Side-chain changes in a minibinder against a Kingella META domain protein

The target was a META domain protein from Kingella, possibly a single domain of the full protein, and the binder was a 69-residue minibinder.

Target sequence: MLTKTMTLFSATLLLAACNSTAQSKPATPAQAAPAVQSAAPASIHQVWHLTELSGFKGDIPANAKMDWTKLPNSYAYMGCNHMNFHAQATSGSLKLGEMTSTIMLCENNQLEDAFTAAMKRVSRYEINGQTLILRGKNGVQIKFAPAQ

Starting binder: GKIEEFDDEIEVEDDDEIYYADVHASVYEEDGKRYAEVESVRVYDEDGNEVELNPFRSAADLRNLRGLQ

The site on the target combined a strand region running from Lys95 to Ile103, the loop residues Met104 and Leu105, nearby Met83 and Phe85, and a helical face between Glu112 and Lys120. The starting binder paired its third strand with the target's backbone at Ser101 and Ile103 and laid its helix alongside. All structures and outcomes described here were computed, not measured. Each variant was built on the best design so far, called the reference, and compared with it.

1. The A59F variant was predicted to have higher affinity than the reference. In the binder's helix, Ala59 had only grazed the target's Met99 and Thr116. Phe59 rested against both and also reached Met83 and Glu112. The ring probably filled space that a methyl group had left empty, and flexible methionines make good partners for an aromatic side chain. The change was kept.

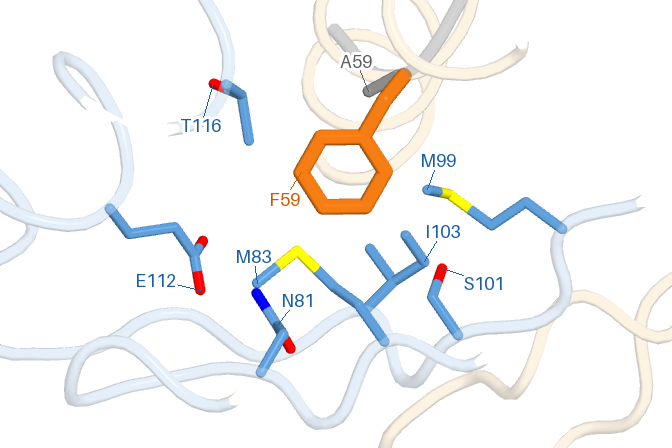
A59F, with the old side chain in gray, the new one in orange and target residues in blue, including Met83, Met99, Glu112 and Thr116. Each close-up shows one of several predicted models, with close polar atoms joined by dashes; the discussion ignores those that don't recur across predictions.

2. With S58Y and R63F together, predicted affinity improved greatly. Both positions lay in the binder's helix. Ser58 had made no consistent contact, and Tyr58 only brushed the target's Met99. Arg63 gave up a salt bridge to the target's Asp113, while Phe63 settled against Ile103 and Leu105. Covering those greasy side chains may have been worth more than an exposed ion pair, although neither change was tested alone. Both were carried forward.

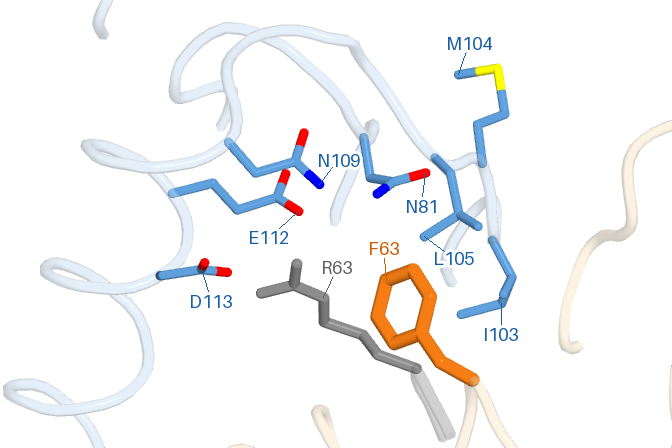
R63F among the target's Ile103, Leu105, Glu112 and Asp113.

3. The binder was altered by E37N, and its modelled grip loosened sharply. Glu37, in the third strand, had only skimmed the target's Ser101 and Thr102. The variant could not be placed on the target with any confidence, and such faint contacts did not explain why. The reference stood.

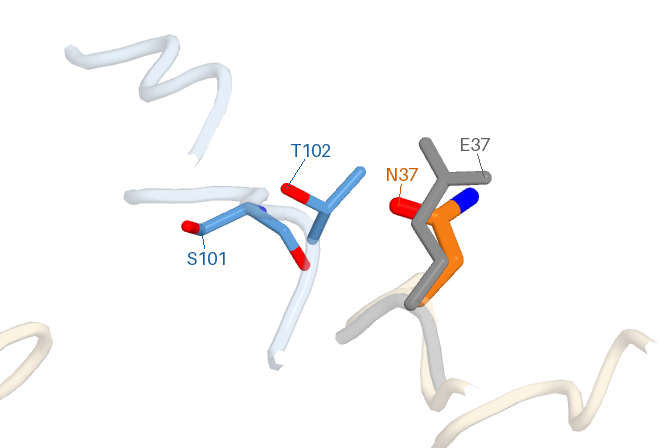
E37N near the target's Ser101 and Thr102, with the variant laid onto the earlier design's pose.

4. Y35L was evaluated, and its predicted effect on binding was neutral. Tyr35, in the third strand, had leaned on the target's Met104, and Leu35 did the same. This contact apparently needed a nonpolar surface but not necessarily a ring or a hydroxyl. Tyrosine stayed.

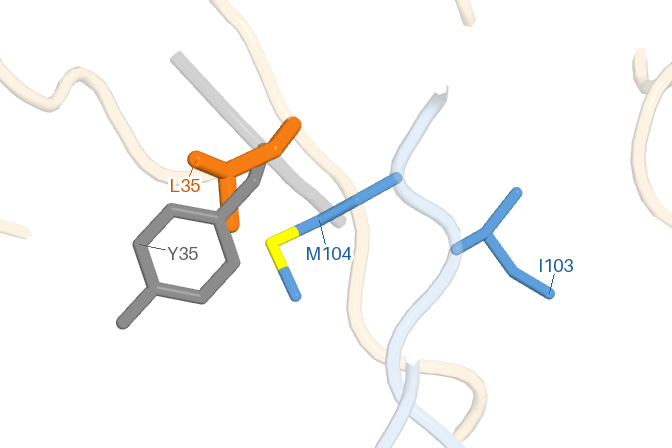
Y35L beside the target's Ile103 and Met104.

5. When the binder took on F56M, its predicted engagement was severely impaired. Phe56, near the start of the helix, had sat in a pocket formed by the target's Phe85, Leu96, Met99, Phe115, Thr116, Met119 and Lys120. With methionine there, no reliable bound arrangement emerged. Although methionine is hydrophobic, it probably could not fill the pocket as a broad, rigid ring did. The change was dropped.

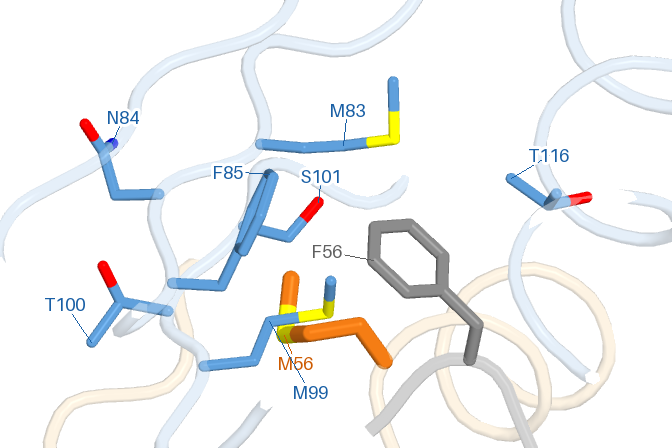
F56M, laid onto the earlier design's pose, with target residues including Met83, Phe85, Met99 and Thr116.

6. The form carrying Y35W, E37N and R57V was predicted to grip the target more tightly. Trp35 kept the contact with the target's Met104, and Asn37, like the glutamate before it, skimmed Ser101 and Thr102. In the helix, Arg57 had sat close to the target's Lys137, a like charge, whereas Val57 lightly met Lys120. Elsewhere, the binder's Val38 lost contact with Ile103, and its Glu52 lost a salt bridge to Lys95. Relief of charge repulsion was a plausible contributor, but no single change could be credited. E37N had fared very badly alone, so its effect seemed to depend on context. All three entered the reference.

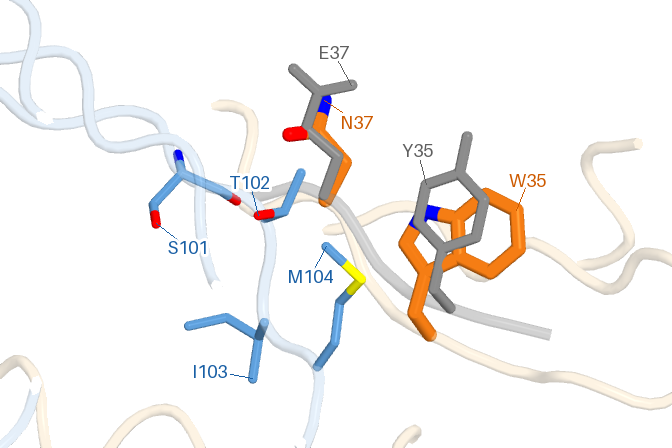
Y35W and E37N along the target's Ser101, Thr102, Ile103 and Met104.

7. The affinity of the E39K variant was estimated to be close to that of the reference. Glutamate and lysine at this third-strand position both made only marginal contact with the target's Thr100. Reversing the charge probably mattered little because that neighbor was uncharged. Glu39 was retained.

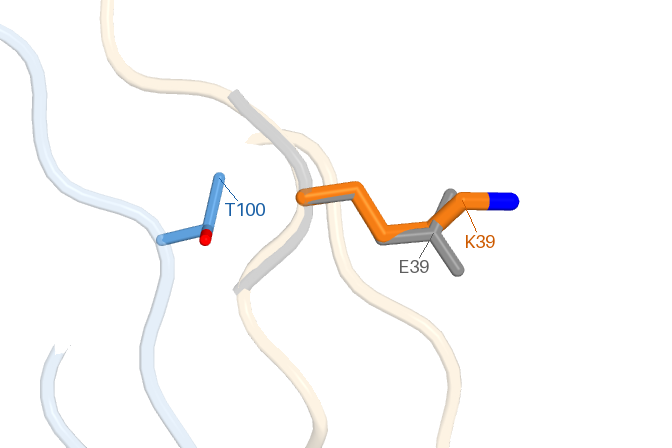
E39K next to the target's Thr100.

8. With Y44F, predicted affinity was maintained. Neither Tyr44 nor Phe44, further along the third strand, made lasting contact with the target, so removing the hydroxyl presumably left the interface alone. The change was not adopted.

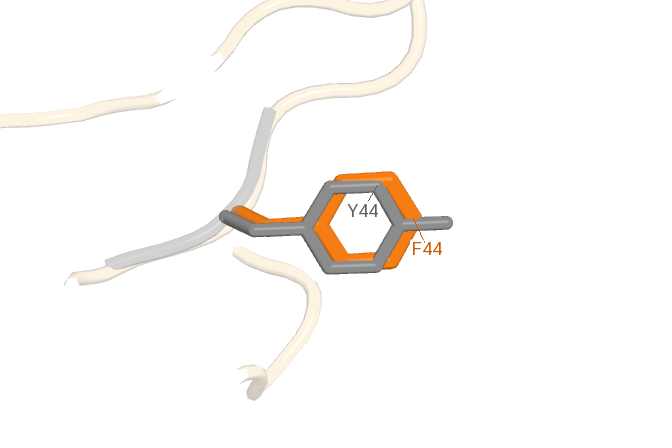
Y44F, with no target residue close enough to be drawn.

9. The binder was altered by D15S, and its computed grip stayed about as it was. Asp15, in a loop, had formed a salt bridge with the target's Lys137, which Ser15 scarcely reached. Ion pairs exposed to water often contribute little, and this one seemed dispensable. The reference kept Asp15.

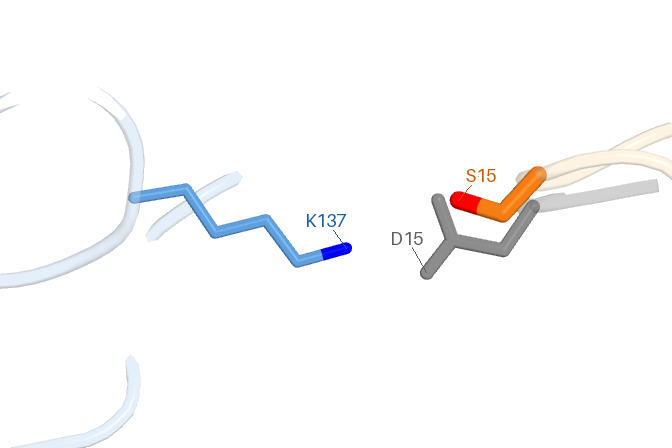
D15S opposite the target's Lys137.

10. E52A was judged neutral for predicted binding. Glu52, in the loop before the helix, had rested against the target's Gly97, while Ala52 had no regular partner. That peripheral contact appeared to add little. The reference was unchanged.

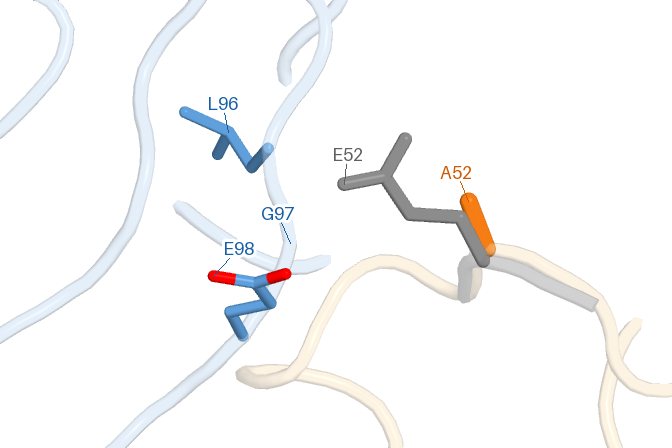
E52A near the target's Leu96, Gly97 and Glu98.

11. Once the binder took on R66V, its engagement was predicted to be enhanced. Arg66, late in the helix, had found no steady partner, but Val66 nestled against the target's Ile103. The binder's Leu68 also gained contacts with Met104 and Leu105, and its Asn54 gained a backbone hydrogen bond with Leu96. A compact nonpolar side chain probably extended the hydrophobic patch and helped the binder's tail settle. The change was carried forward.

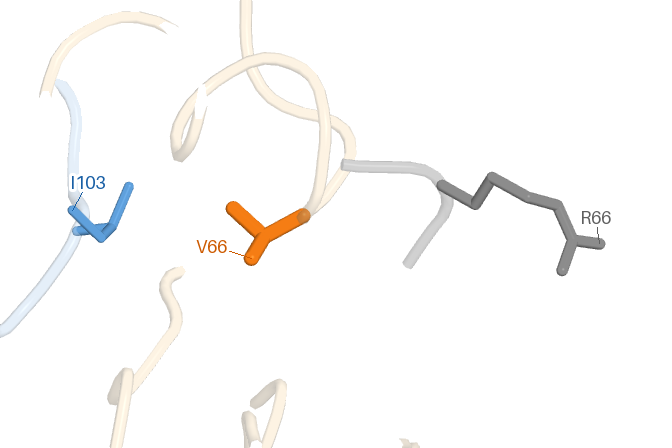
R66V beside the target's Ile103, with the old binder laid onto the new pose.

12. The F56S form was predicted to grip the target far less tightly. Phe56 had still occupied the pocket lined by the target's Phe85, Leu96, Met99, Phe115 and Met119, and the serine variant yielded no trustworthy placement. A small polar group would leave that pocket largely empty. Taken with the methionine result, this suggested a need for both bulk and shape. Phe56 stayed.

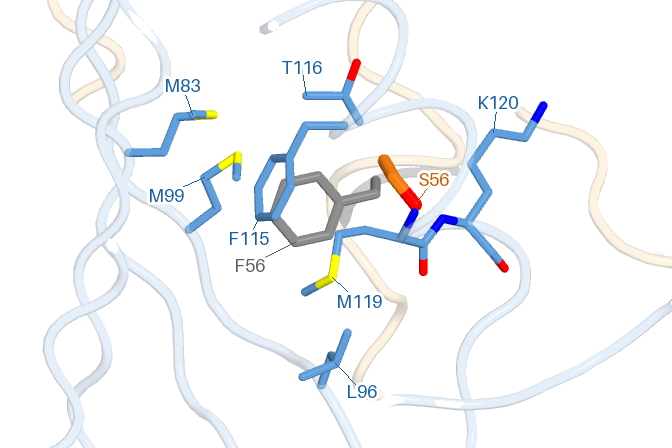
F56S, laid onto the earlier design's pose, with target residues including Leu96, Met99, Phe115 and Met119.

13. The L62W variant's affinity was estimated to be lower than that of the reference. Leu62, in the helix, had lain against the target's Ile103. Trp62 kept that contact and added Met99, so the contacts alone did not explain the loss. The large indole may have crowded an already well-filled space. Leucine was retained.

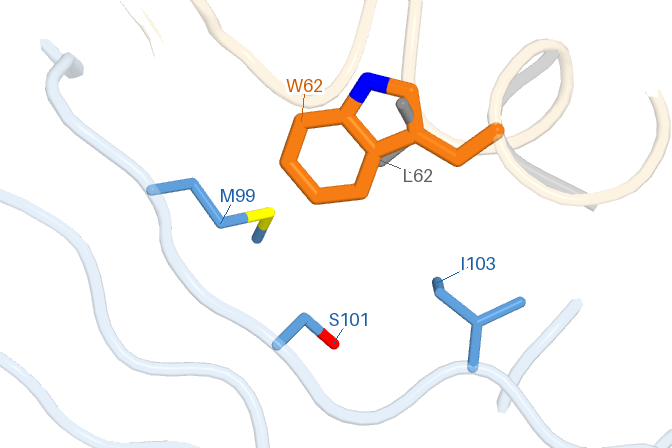
L62W with the target's Met99, Ser101 and Ile103.

14. With A36I, E52H and L62G, predicted affinity worsened greatly. Ile36, in the third strand, kept alanine's backbone hydrogen bond to the target's Ile103 and added side-chain contact with it. His52 lost touch with Gly97, and Gly62 with Ile103. The binder shifted, bringing its Trp35, Val38 and Val57 against the target's Thr102, Ile103 and Lys120, respectively. It also lost the backbone bond from its Asn54 to Leu96, along with the contacts of its Phe59 with Ile103 and its Phe63 with Leu105. Glycine may have left a gap and weakened the helix, but the three effects could not be separated. None was kept.

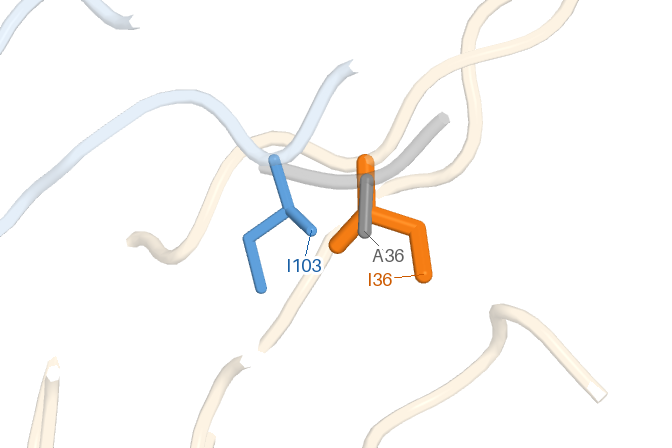
A36I against the target's Ile103.

15. The binder was altered by E52S and F63L, and its modelled grip loosened. Ser52 only grazed the target's Leu96 and Gly97. Leu63 still met Ile103 but, unlike phenylalanine, fell short of Leu105. The binder's Leu62 also lost contact with Ile103, while its Val38 gained it. Since alanine had been tolerated at position 52, the loss of the ring was the likelier cause, though it was not isolated. The reference stood.

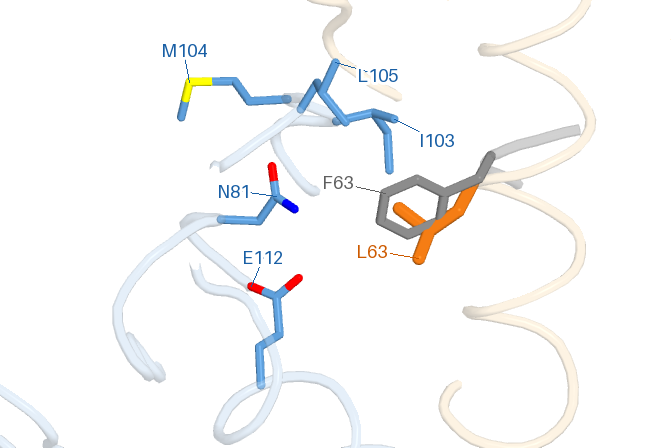
F63L in the variant with E52S, near the target's Ile103, Met104 and Leu105.

16. E52D and F63L were evaluated together, and the predicted effect was strongly unfavorable. Asp52 only brushed the target's Lys95 and Leu96, and Leu63 again reached Ile103 but not Leu105. The binder's Val38 gained contact with Ile103, but its Asn54 lost the backbone bond to Leu96 and its Leu68 came away from Ile103 and Met104. This variant differed from the previous one only at position 52, so aspartate seemed to suit the loop less well than serine, at least alongside Leu63. Neither change was adopted.

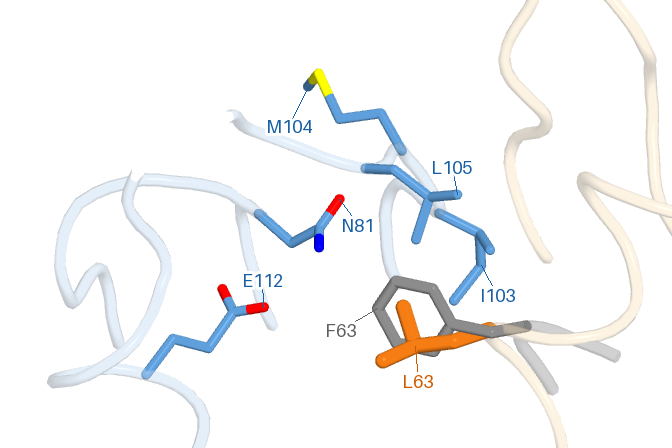
F63L in the variant with E52D, near the target's Ile103, Leu105 and Glu112.

The best design overall was variant 11, which carried Y35W, E37N, R57V, S58Y, A59F, R63F and R66V. Its interface was modelled with confidence, and it was predicted to bind far better than the starting binder.

Final binder: GKIEEFDDEIEVEDDDEIYYADVHASVYEEDGKRWANVESVRVYDEDGNEVELNPFVYFADLFNLVGLQ

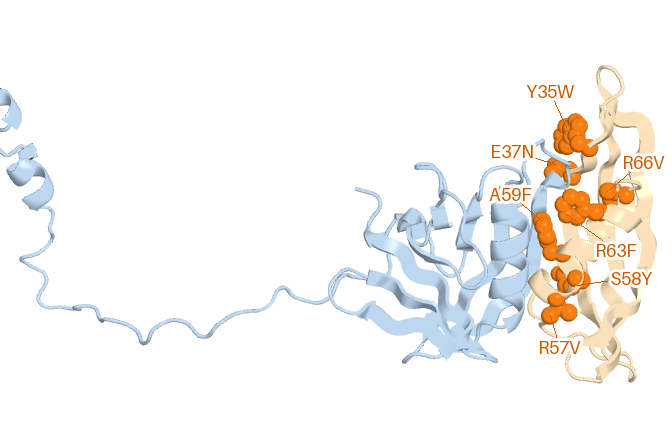
The whole final complex, with the target in pale blue, the binder in pale orange and the side chains that differ from the start as orange spheres.

The predictions favored a hydrophobic helix face held beside a paired strand. The binder's Ala36 and Val38 made backbone bonds to the target's Ile103 and Ser101, and its Asn54 bonded to the backbone of Leu96, Met119 and Lys120. On the helix, the models favored phenylalanine at 56 for the pocket around the target's Phe85 and Phe115, at 59 for Met83 and Met99, and probably at 63 to span Ile103 and Leu105. The binder's aliphatic Leu62, Val66 and Leu68 completed the cover over Ile103, and position 35 accepted either an aromatic residue or leucine against Met104.

The predictions argued against replacing the binder's Phe56 with a flexible or small side chain and against enlarging Leu62 to tryptophan. Less directly, they disfavored glycine at 62, leucine at 63, aspartate at 52 and a positive charge near the target's Lys137. Asn37 was tolerated only in combination with other changes. Single changes at binder positions 15, 39, 44 and 52 made little computed difference, and the clearest gains came with well-fitted nonpolar side chains on the helix.